# Tuning a nanobody against an 8-oxo-dGTP diphosphatase

The surface this nanobody covers is made of the target's N-terminal segment, neighbouring strands with exposed hydrophobic side chains, and the loops and helices beside them, which are rich in glutamate. The target is an 8-oxo-dGTP diphosphatase from unclassified Candidatus Omnitrophota, possibly a single domain of that protein. All structures and binding outcomes here are computed, and none has been measured.

Target sequence: MKPHLDVVAGLIKQGDKILISQRKENDTFGLLWEFPGGKIEEGESLEEALKREIKEELGVEIKSKKLIHTFEDETEKLKITVYLLEGEITKGKLQALECNNFAMVSLEKLKEFELAPVDKKILHFLQCNYKATPPEEN

Starting nanobody (VHH, 117 residues): QVQLAESGGGLVQPGGSLRLSCSASGGIFSNYVMGWYRQAPGKQRELVASISSGIIIRTNYADSVKGRFTISRDNVEKRVYLEMNNLKPEDTAVYYCNAINLRDDYWGQGTQVTVSS

The two are predicted to dock like this:
Amino acid sequence: MKPHLDVVAGLIKQGDKILISQRKENDTFGLLWEFPGGKIEEGESLEEALKREIKEELGVEIKSKKLIHTFEDETEKLKITVYLLEGEITKGKLQALECNNFAMVSLEKLKEFELAPVDKKILHFLQCNYKATPPEEN
Amino acid sequence: QVQLAESGGGLVQPGGSLRLSCSASGGIFSNYVMGWYRQAPGKQRELVASISSGIIIRTNYADSVKGRFTISRDNVEKRVYLEMNNLKPEDTAVYYCNAINLRDDYWGQGTQVTVSS
């Protein structure tokens, strides 16, 4: 039995490019790359949590879209559920505010980045089941 | 940096009740899954109960305490509680408060609970 942490992550797209961010060296999983996101605070929806984390970390506003999939992972100390939501940048210019760096890269090139463990599961899912540029909903 | 302080331990007869409290200071309390662990002499520390924060509230209990213990949290007062009912001698241990997320794993100093006839 382990404590269980729920987090949100964003598949944030611009055309055929996907936003990823690199954690700071002194952070947990330092210098590994991730689909940006983070903790879900009390009273937040998944969408609100993602919007807040992206603005805090990267300085942009996003339109959060539907939940794509959930991913389960486990460390020695924690069970983890990651809720992957679609999103797109609506306002602002990307800045590395709380991360070491960021990149906009094609799905094909994501395999060239050293991703955190659960983010490798997300990449695998996208390569097998989902395209980087899904049909627009509206 | 989060600092945790437990209280509410003591000596109680079998079948009795206690309420443990843990206060948290520093950091952002809502960022952590809170838990109670216990360690009896000569045994490994074990998770007794945990409670998440955020929109999805998850509580977990060790099988040995299900139905007898209840974990809760107060995010305004930055406290976590363990209501312990129908206490048994095997519940005797030092109880530790824990705050954990992907980055951090903080512990209190512990409070002794002794269940003795």

Numbering runs sequentially along each chain and follows no antibody scheme. At the start, the binder's V33, I100 and L102 cover a patch formed by target P3, L5, K77, L78 and I80. In CDR2, I55 rests against target I40 and E44, while R58 forms a salt bridge with target D6. Each design is made from the current lead, initially the starting nanobody, and compared with it.

## Design 1: G54->L

With G54->L in CDR2, predicted affinity decreases. The glycine only grazes the target loop of I40, E41 and E42, and the leucine variant cannot be placed reliably on the target. Perhaps there is no room for a side chain, or CDR2 needs glycine's backbone flexibility. The starting nanobody remains the current lead.

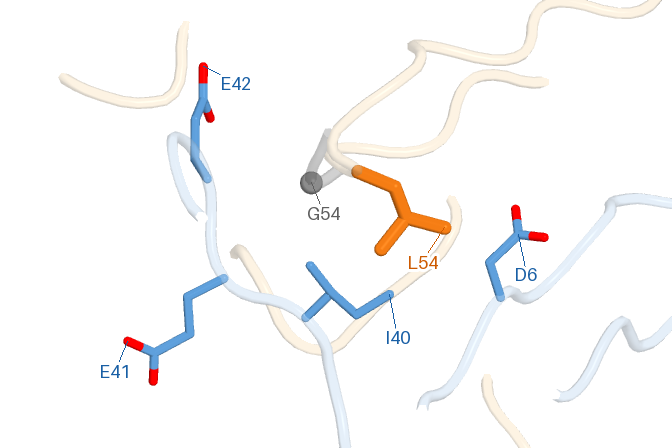
G54->L near target D6, I40, E41 and E42, with the old side chain in gray, the new one in orange and target residues in blue. In every panel, a dashed line is a polar contact in that particular model; the description keeps to bonds found in a majority of the models.

## Design 2: R58->F + N101->I

R58->F + N101->I decreases predicted affinity sharply, and no dependable complex emerges. Binder R58 lies against target H4, pairs with D6 and hydrogen-bonds to Y83; phenylalanine can supply neither polar interaction. That is a plausible cost, but N101, a CDR3 residue skimming target L5 and L78, changes too and may share the blame. Neither mutation is kept.

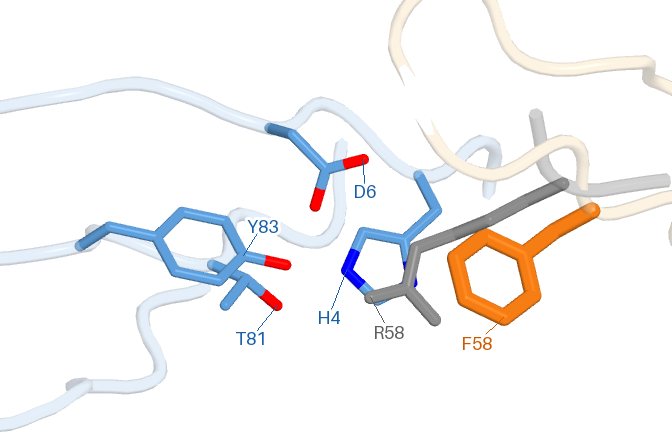
R58->F with target H4, D6, T81 and Y83.

## Design 3: S53->D

Predicted affinity decreases with S53->D. This CDR2 serine makes only slight contact with target I40, and the aspartate variant has no well-defined binding mode. A likely explanation is that it brings negative charge close to target E41 and E42. The serine stays.

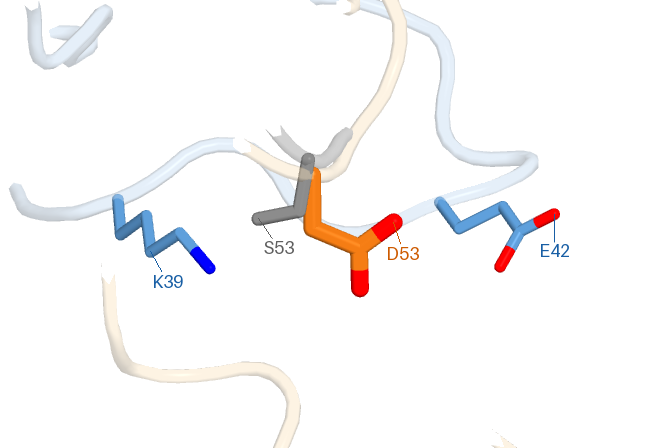
S53->D with target K39 and E42.

## Design 4: I56->K

I56->K increases predicted affinity. In CDR2, the isoleucine sits against target D6 and Y83, whereas the lysine merely brushes D6, and neighbouring binder I55 gains contact with target L46. Lysine forms no salt bridge here, so the direct contacts explain little. Positive charge may suit the acidic surroundings, or the loop may settle better. This becomes the current lead.

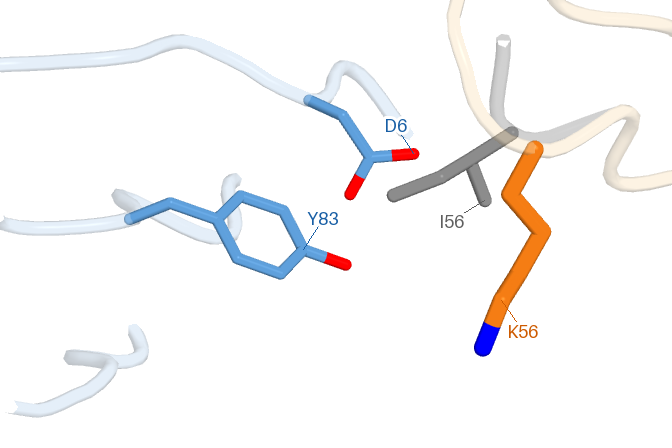
I56->K with target D6 and Y83.

## Design 5: G54->L + N101->E

Combining G54->L + N101->E brings a large decrease in predicted affinity. Both original residues touch the target only lightly, and the variant's placement is too uncertain to read. G54->L is already unfavourable alone, and a glutamate beside hydrophobic target L5 and L78 could add a penalty, though this design does not isolate it. The current lead stands.

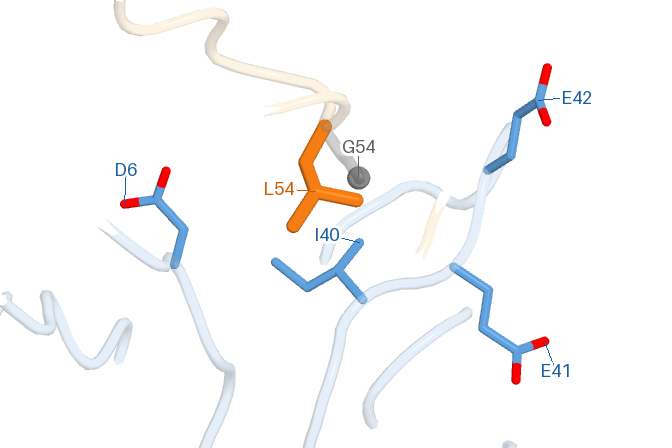
G54->L with target D6, I40, E41 and E42.

## Design 6: I55->L + L102->F

After I55->L + L102->F, predicted affinity is essentially unchanged. Binder L55 keeps the contacts with target I40 and L46 and also reaches Y83. In CDR3, F102 keeps target L5 and I80 and the backbone hydrogen bond to T28, and adds V7. Both sites seem to accept another large hydrophobic residue, but the added contacts bring no net benefit, and the pair is not carried forward.

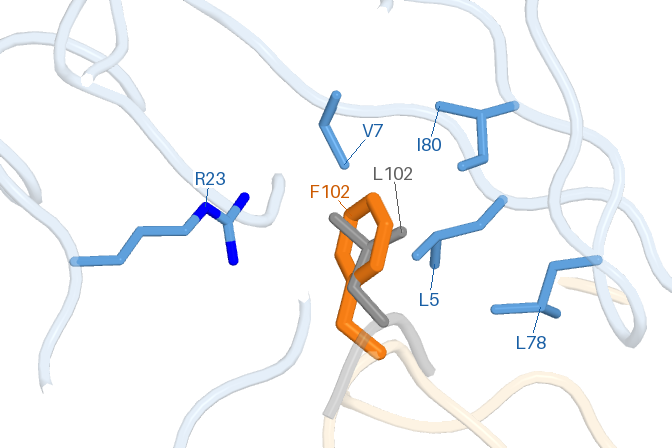
L102->F with target L5, V7, R23, L78 and I80.

## Design 7: I55->T + L102->I

Predicted affinity decreases steeply with I55->T + L102->I, and the model finds no convincing way to dock the binder. Threonine is smaller and more polar than the isoleucine that meets target I40 and L46. At 102, isoleucine branches closer to the backbone than leucine and may fit poorly against target L5 and I80. Either could be responsible, and both are dropped.

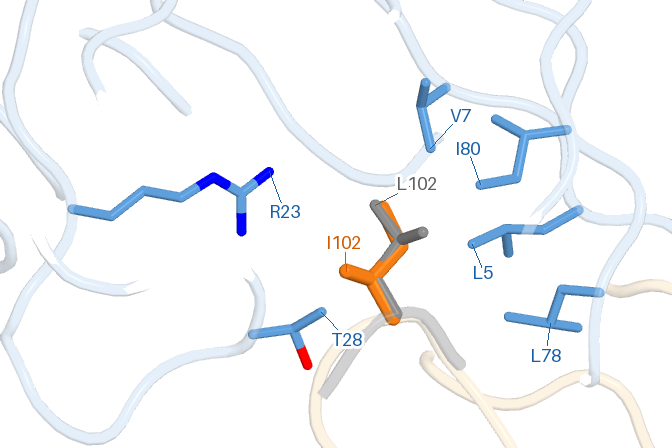
L102->I with target L5, V7, R23, T28, L78 and I80.

## Design 8: G54->R + N101->Y

G54->R + N101->Y produces a large decrease in predicted affinity, leaving no trustworthy structure. Arginine might seem a good partner for target E41 and E42, but like leucine it puts bulk where the binder has glycine. Tyrosine also enlarges position 101, next to target L5 and L78. Crowding at either site is possible, and the current lead is retained.

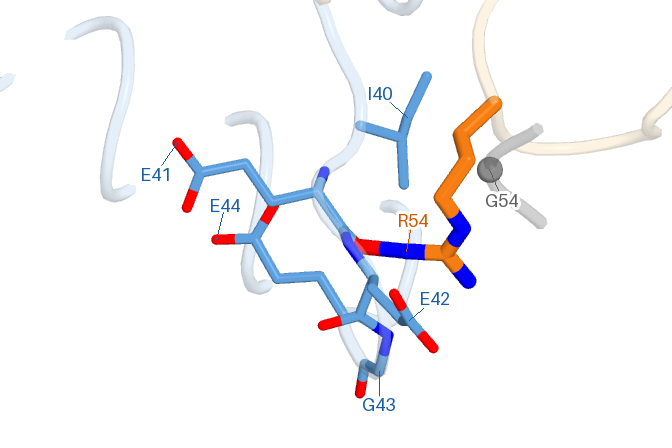
G54->R with target I40, E41, E42, G43 and E44.

## Design 9: S30->I + S53->Y

With S30->I + S53->Y, predicted affinity decreases. Binder S30, in CDR1, lightly touches target I40, E41 and E42, and S53 grazes I40. Their larger replacements only skim E42, and framework N75 stops resting against that glutamate. This acidic loop appears to offer little to bulky, largely nonpolar side chains. Both serines stay.

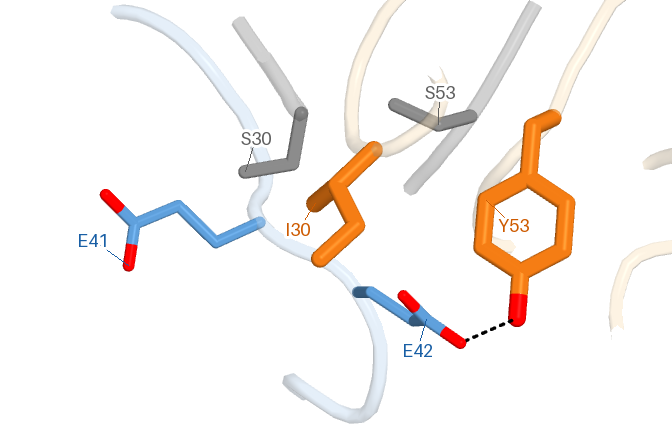
S53->Y and S30->I with target E41 and E42.

## Design 10: R58->I + R103->G

For R58->I + R103->G, predicted affinity decreases markedly and the binding mode becomes uncertain. In the current lead, binder R58 forms a salt bridge with target D6, and R103 in CDR3 forms one with D27. Neither replacement can pair with an aspartate, and glycine may also loosen CDR3. Their effects cannot be separated, and the design is set aside.

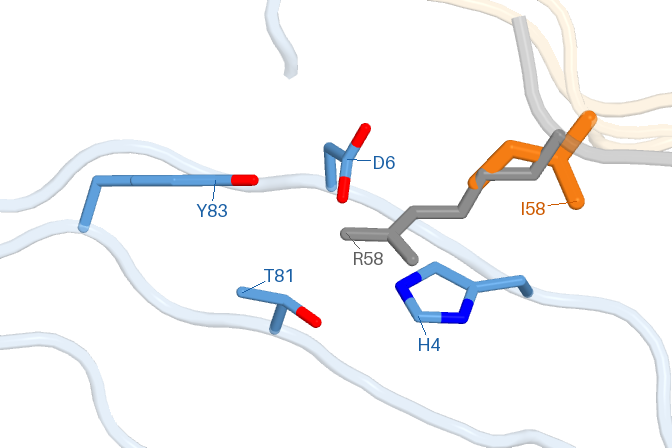
R58->I with target H4, D6, T81 and Y83.

## Design 11: R58->L + N101->M

R58->L + N101->M decreases predicted affinity by a wide margin, with no credible complex to inspect. Leucine, like phenylalanine and isoleucine, leaves target D6 without a polar partner at binder position 58. However, methionine also replaces N101 beside target L5 and L78, and that asparagine could matter for the shape of CDR3. The current lead is unchanged.

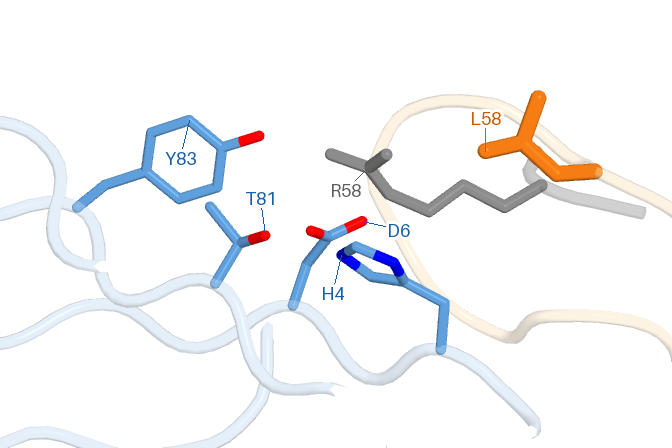
R58->L with target H4, D6, T81 and Y83.

## Design 12: S30->K + D105->Y

A large decrease in predicted affinity follows S30->K + D105->Y, and the variant cannot be positioned with confidence. Tyrosine cannot maintain the salt bridge between binder D105, in CDR3, and target K77. Lysine at 30 looks complementary to target E41 and E42, but it may be too long for the site, or any benefit may be masked. Neither mutation goes forward.

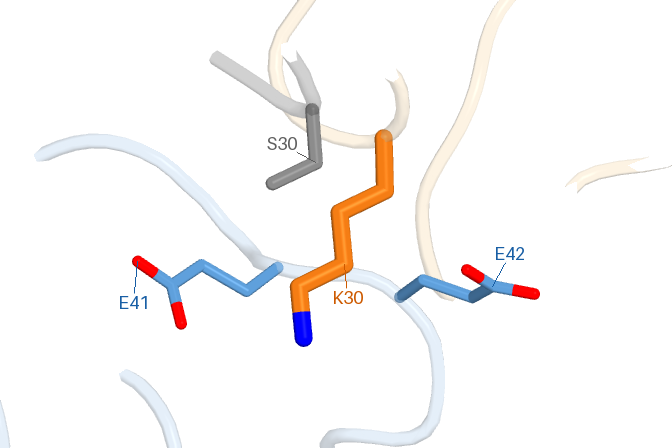
S30->K with target E41 and E42.

## Design 13: N31->K + D104->K

With N31->K + D104->K, predicted affinity increases greatly. In CDR1, N31 simply leans on target K39, whereas K31 forms salt bridges with E41, E53 and E56, despite the like charge of nearby R52. In CDR3, D104 has no steady target contact, but K104 pairs with D27.

Binder S30 also gains hydrogen bonds to target K39 and E41. Meanwhile, binder N75 and I100 lose their packing against target E42 and P3 respectively, and L102 loses its backbone hydrogen bond to T28. Better charge matching probably outweighs those losses, although neither lysine can be credited alone. This is now the current lead.

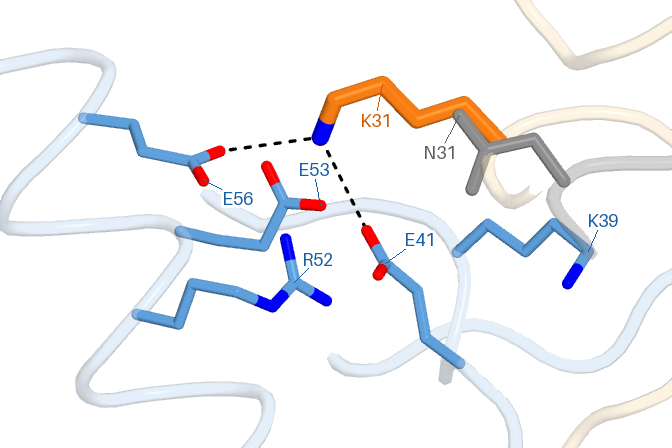
N31->K with target K39, E41, R52, E53 and E56.

## Design 14: S53->K + I55->L

S53->K + I55->L increases predicted affinity. Binder K53 keeps the serine's backbone hydrogen bond to target K39 and its contact with E42, but loses the backbone-to-backbone bond with E42. L55 touches target I40, L46 and Y83, as isoleucine does in the current lead, and binder R58 gains a hydrogen bond to H4.

These contacts do not clearly explain the gain. Positive charge near the acidic loop would fit the opposite result with S53->D, but the lysine is not tested alone. Both mutations join the current lead.

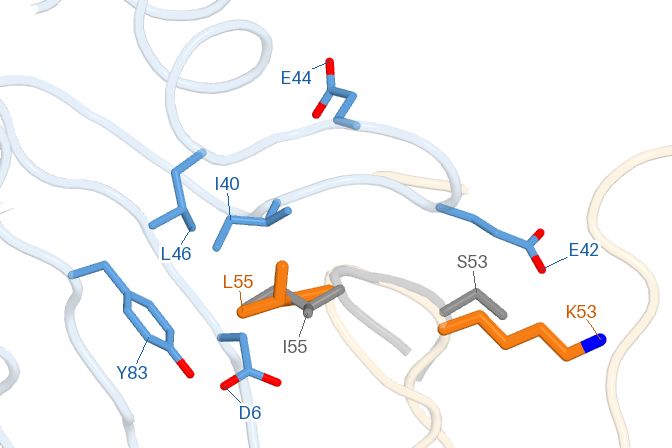
I55->L and S53->K with target D6, I40, E42, E44, L46 and Y83.

## Design 15: S30->T + R103->K

Predicted affinity holds level with S30->T + R103->K. Threonine reproduces the serine's hydrogen bonds to target K39 and E41. Binder R103 by now forms salt bridges with target E34 and E57 and backbone hydrogen bonds with T28. Lysine keeps these, giving up a hydrogen bond to the E98 backbone and gaining contact with R23. The essential chemistry seems preserved, and the current lead stays.

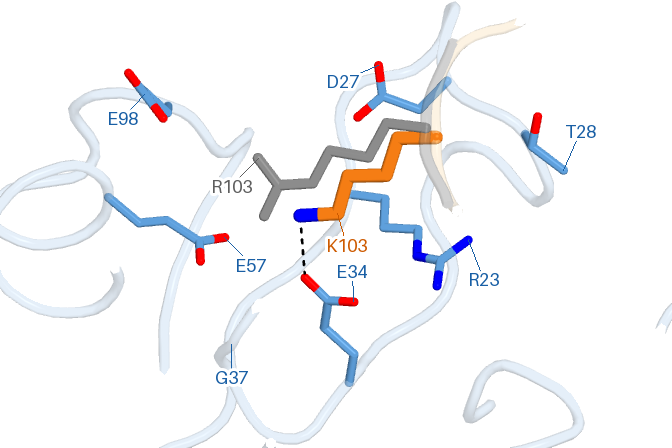
R103->K with target R23, D27, T28, E34, G37, E57 and E98.

## Design 16: R58->Y

R58->Y leaves predicted affinity about where it was. Tyrosine lies along target H4, L5 and D6 and replaces the D6 salt bridge with a hydrogen bond. The side-chain bond to H4 goes, but binder S52 bonds to the H4 backbone, and the backbones of L55 and K56 bond to D6. Binder L102 loses contact with target L5.

Positive charge is therefore dispensable at 58 in this background. Hydrogen bonding to D6 may be what matters, since phenylalanine, isoleucine and leucine all lack it, though each came with a second mutation. The current lead keeps arginine.

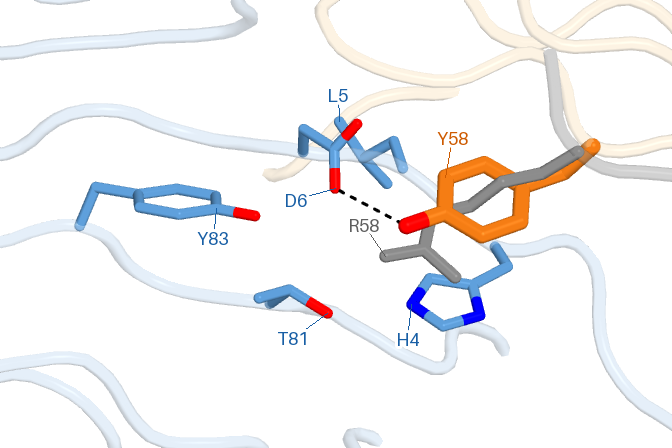
R58->Y with target H4, L5, D6, T81 and Y83.

## Design 17: S52->V + R103->K

S52->V + R103->K makes no appreciable difference to predicted affinity. In CDR2, S52 only brushes target H4 and K39, while valine sits more firmly against K39. Binder K103 again keeps the salt bridges with target E34 and E57. However, binder S30 and K31 lose packing and a salt bridge, respectively, with target E41, and N75 loses its hydrogen bond to E42. Gains and losses may cancel, and the pair is not adopted.

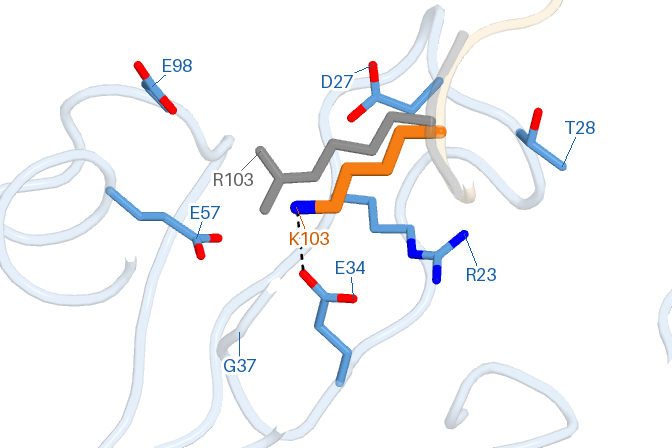
R103->K with target R23, D27, T28, E34, G37, E57 and E98.

## The final design and what the target wants

The best overall is design 14, carrying N31->K + S53->K + I55->L + I56->K + D104->K. Its predicted affinity is far higher than the starting nanobody's, and its interface is modelled with confidence.

Final sequence: QVQLAESGGGLVQPGGSLRLSCSASGGIFSKYVMGWYRQAPGKQRELVASISKGLKIRTNYADSVKGRFTISRDNVEKRVYLEMNNLKPEDTAVYYCNAINLRKDYWGQGTQVTVSS

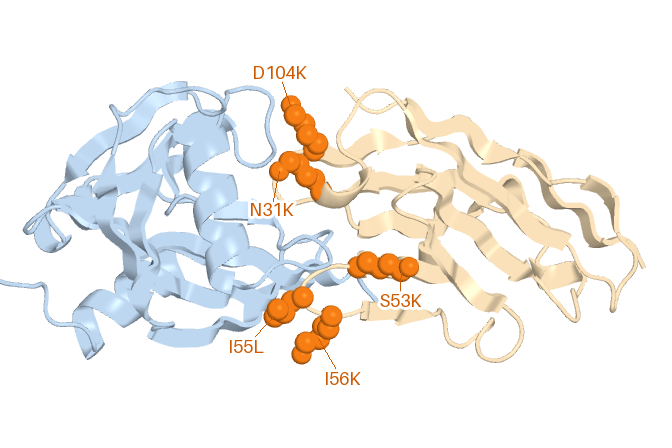
The whole final complex, with the target in pale blue, the binder in pale orange and side chains that differ from the start as orange spheres.

The predictions favor well-placed positive charge. Binder K31 faces target E41, E53 and E56, K104 faces D27, and arginine or lysine at 103 meets E34 and E57. Lysines at 53 and 56 also feature in improved designs, without forming salt bridges. The charge runs the other way at binder D105, which pairs with target K77.

They also favor hydrophobic cover: binder V33 over target P3 and L5, I100 over K77 and L78, leucine or isoleucine at 55 against I40, L46 and Y83, and leucine or phenylalanine at 102 against L5, V7 and I80. Position 58 appears to need a polar partner for target D6, either arginine or tyrosine, and position 30 suits a small hydroxyl side chain beside E41.

The clearest things to avoid are leucine in place of G54 and aspartate at 53, each of which decreases predicted affinity alone. Paired mutations also warn against replacing N101 or D105, removing the charge at 103, putting purely hydrophobic residues at 58, adding bulk at 30, and using threonine at 55 or isoleucine at 102, though their individual costs remain unresolved.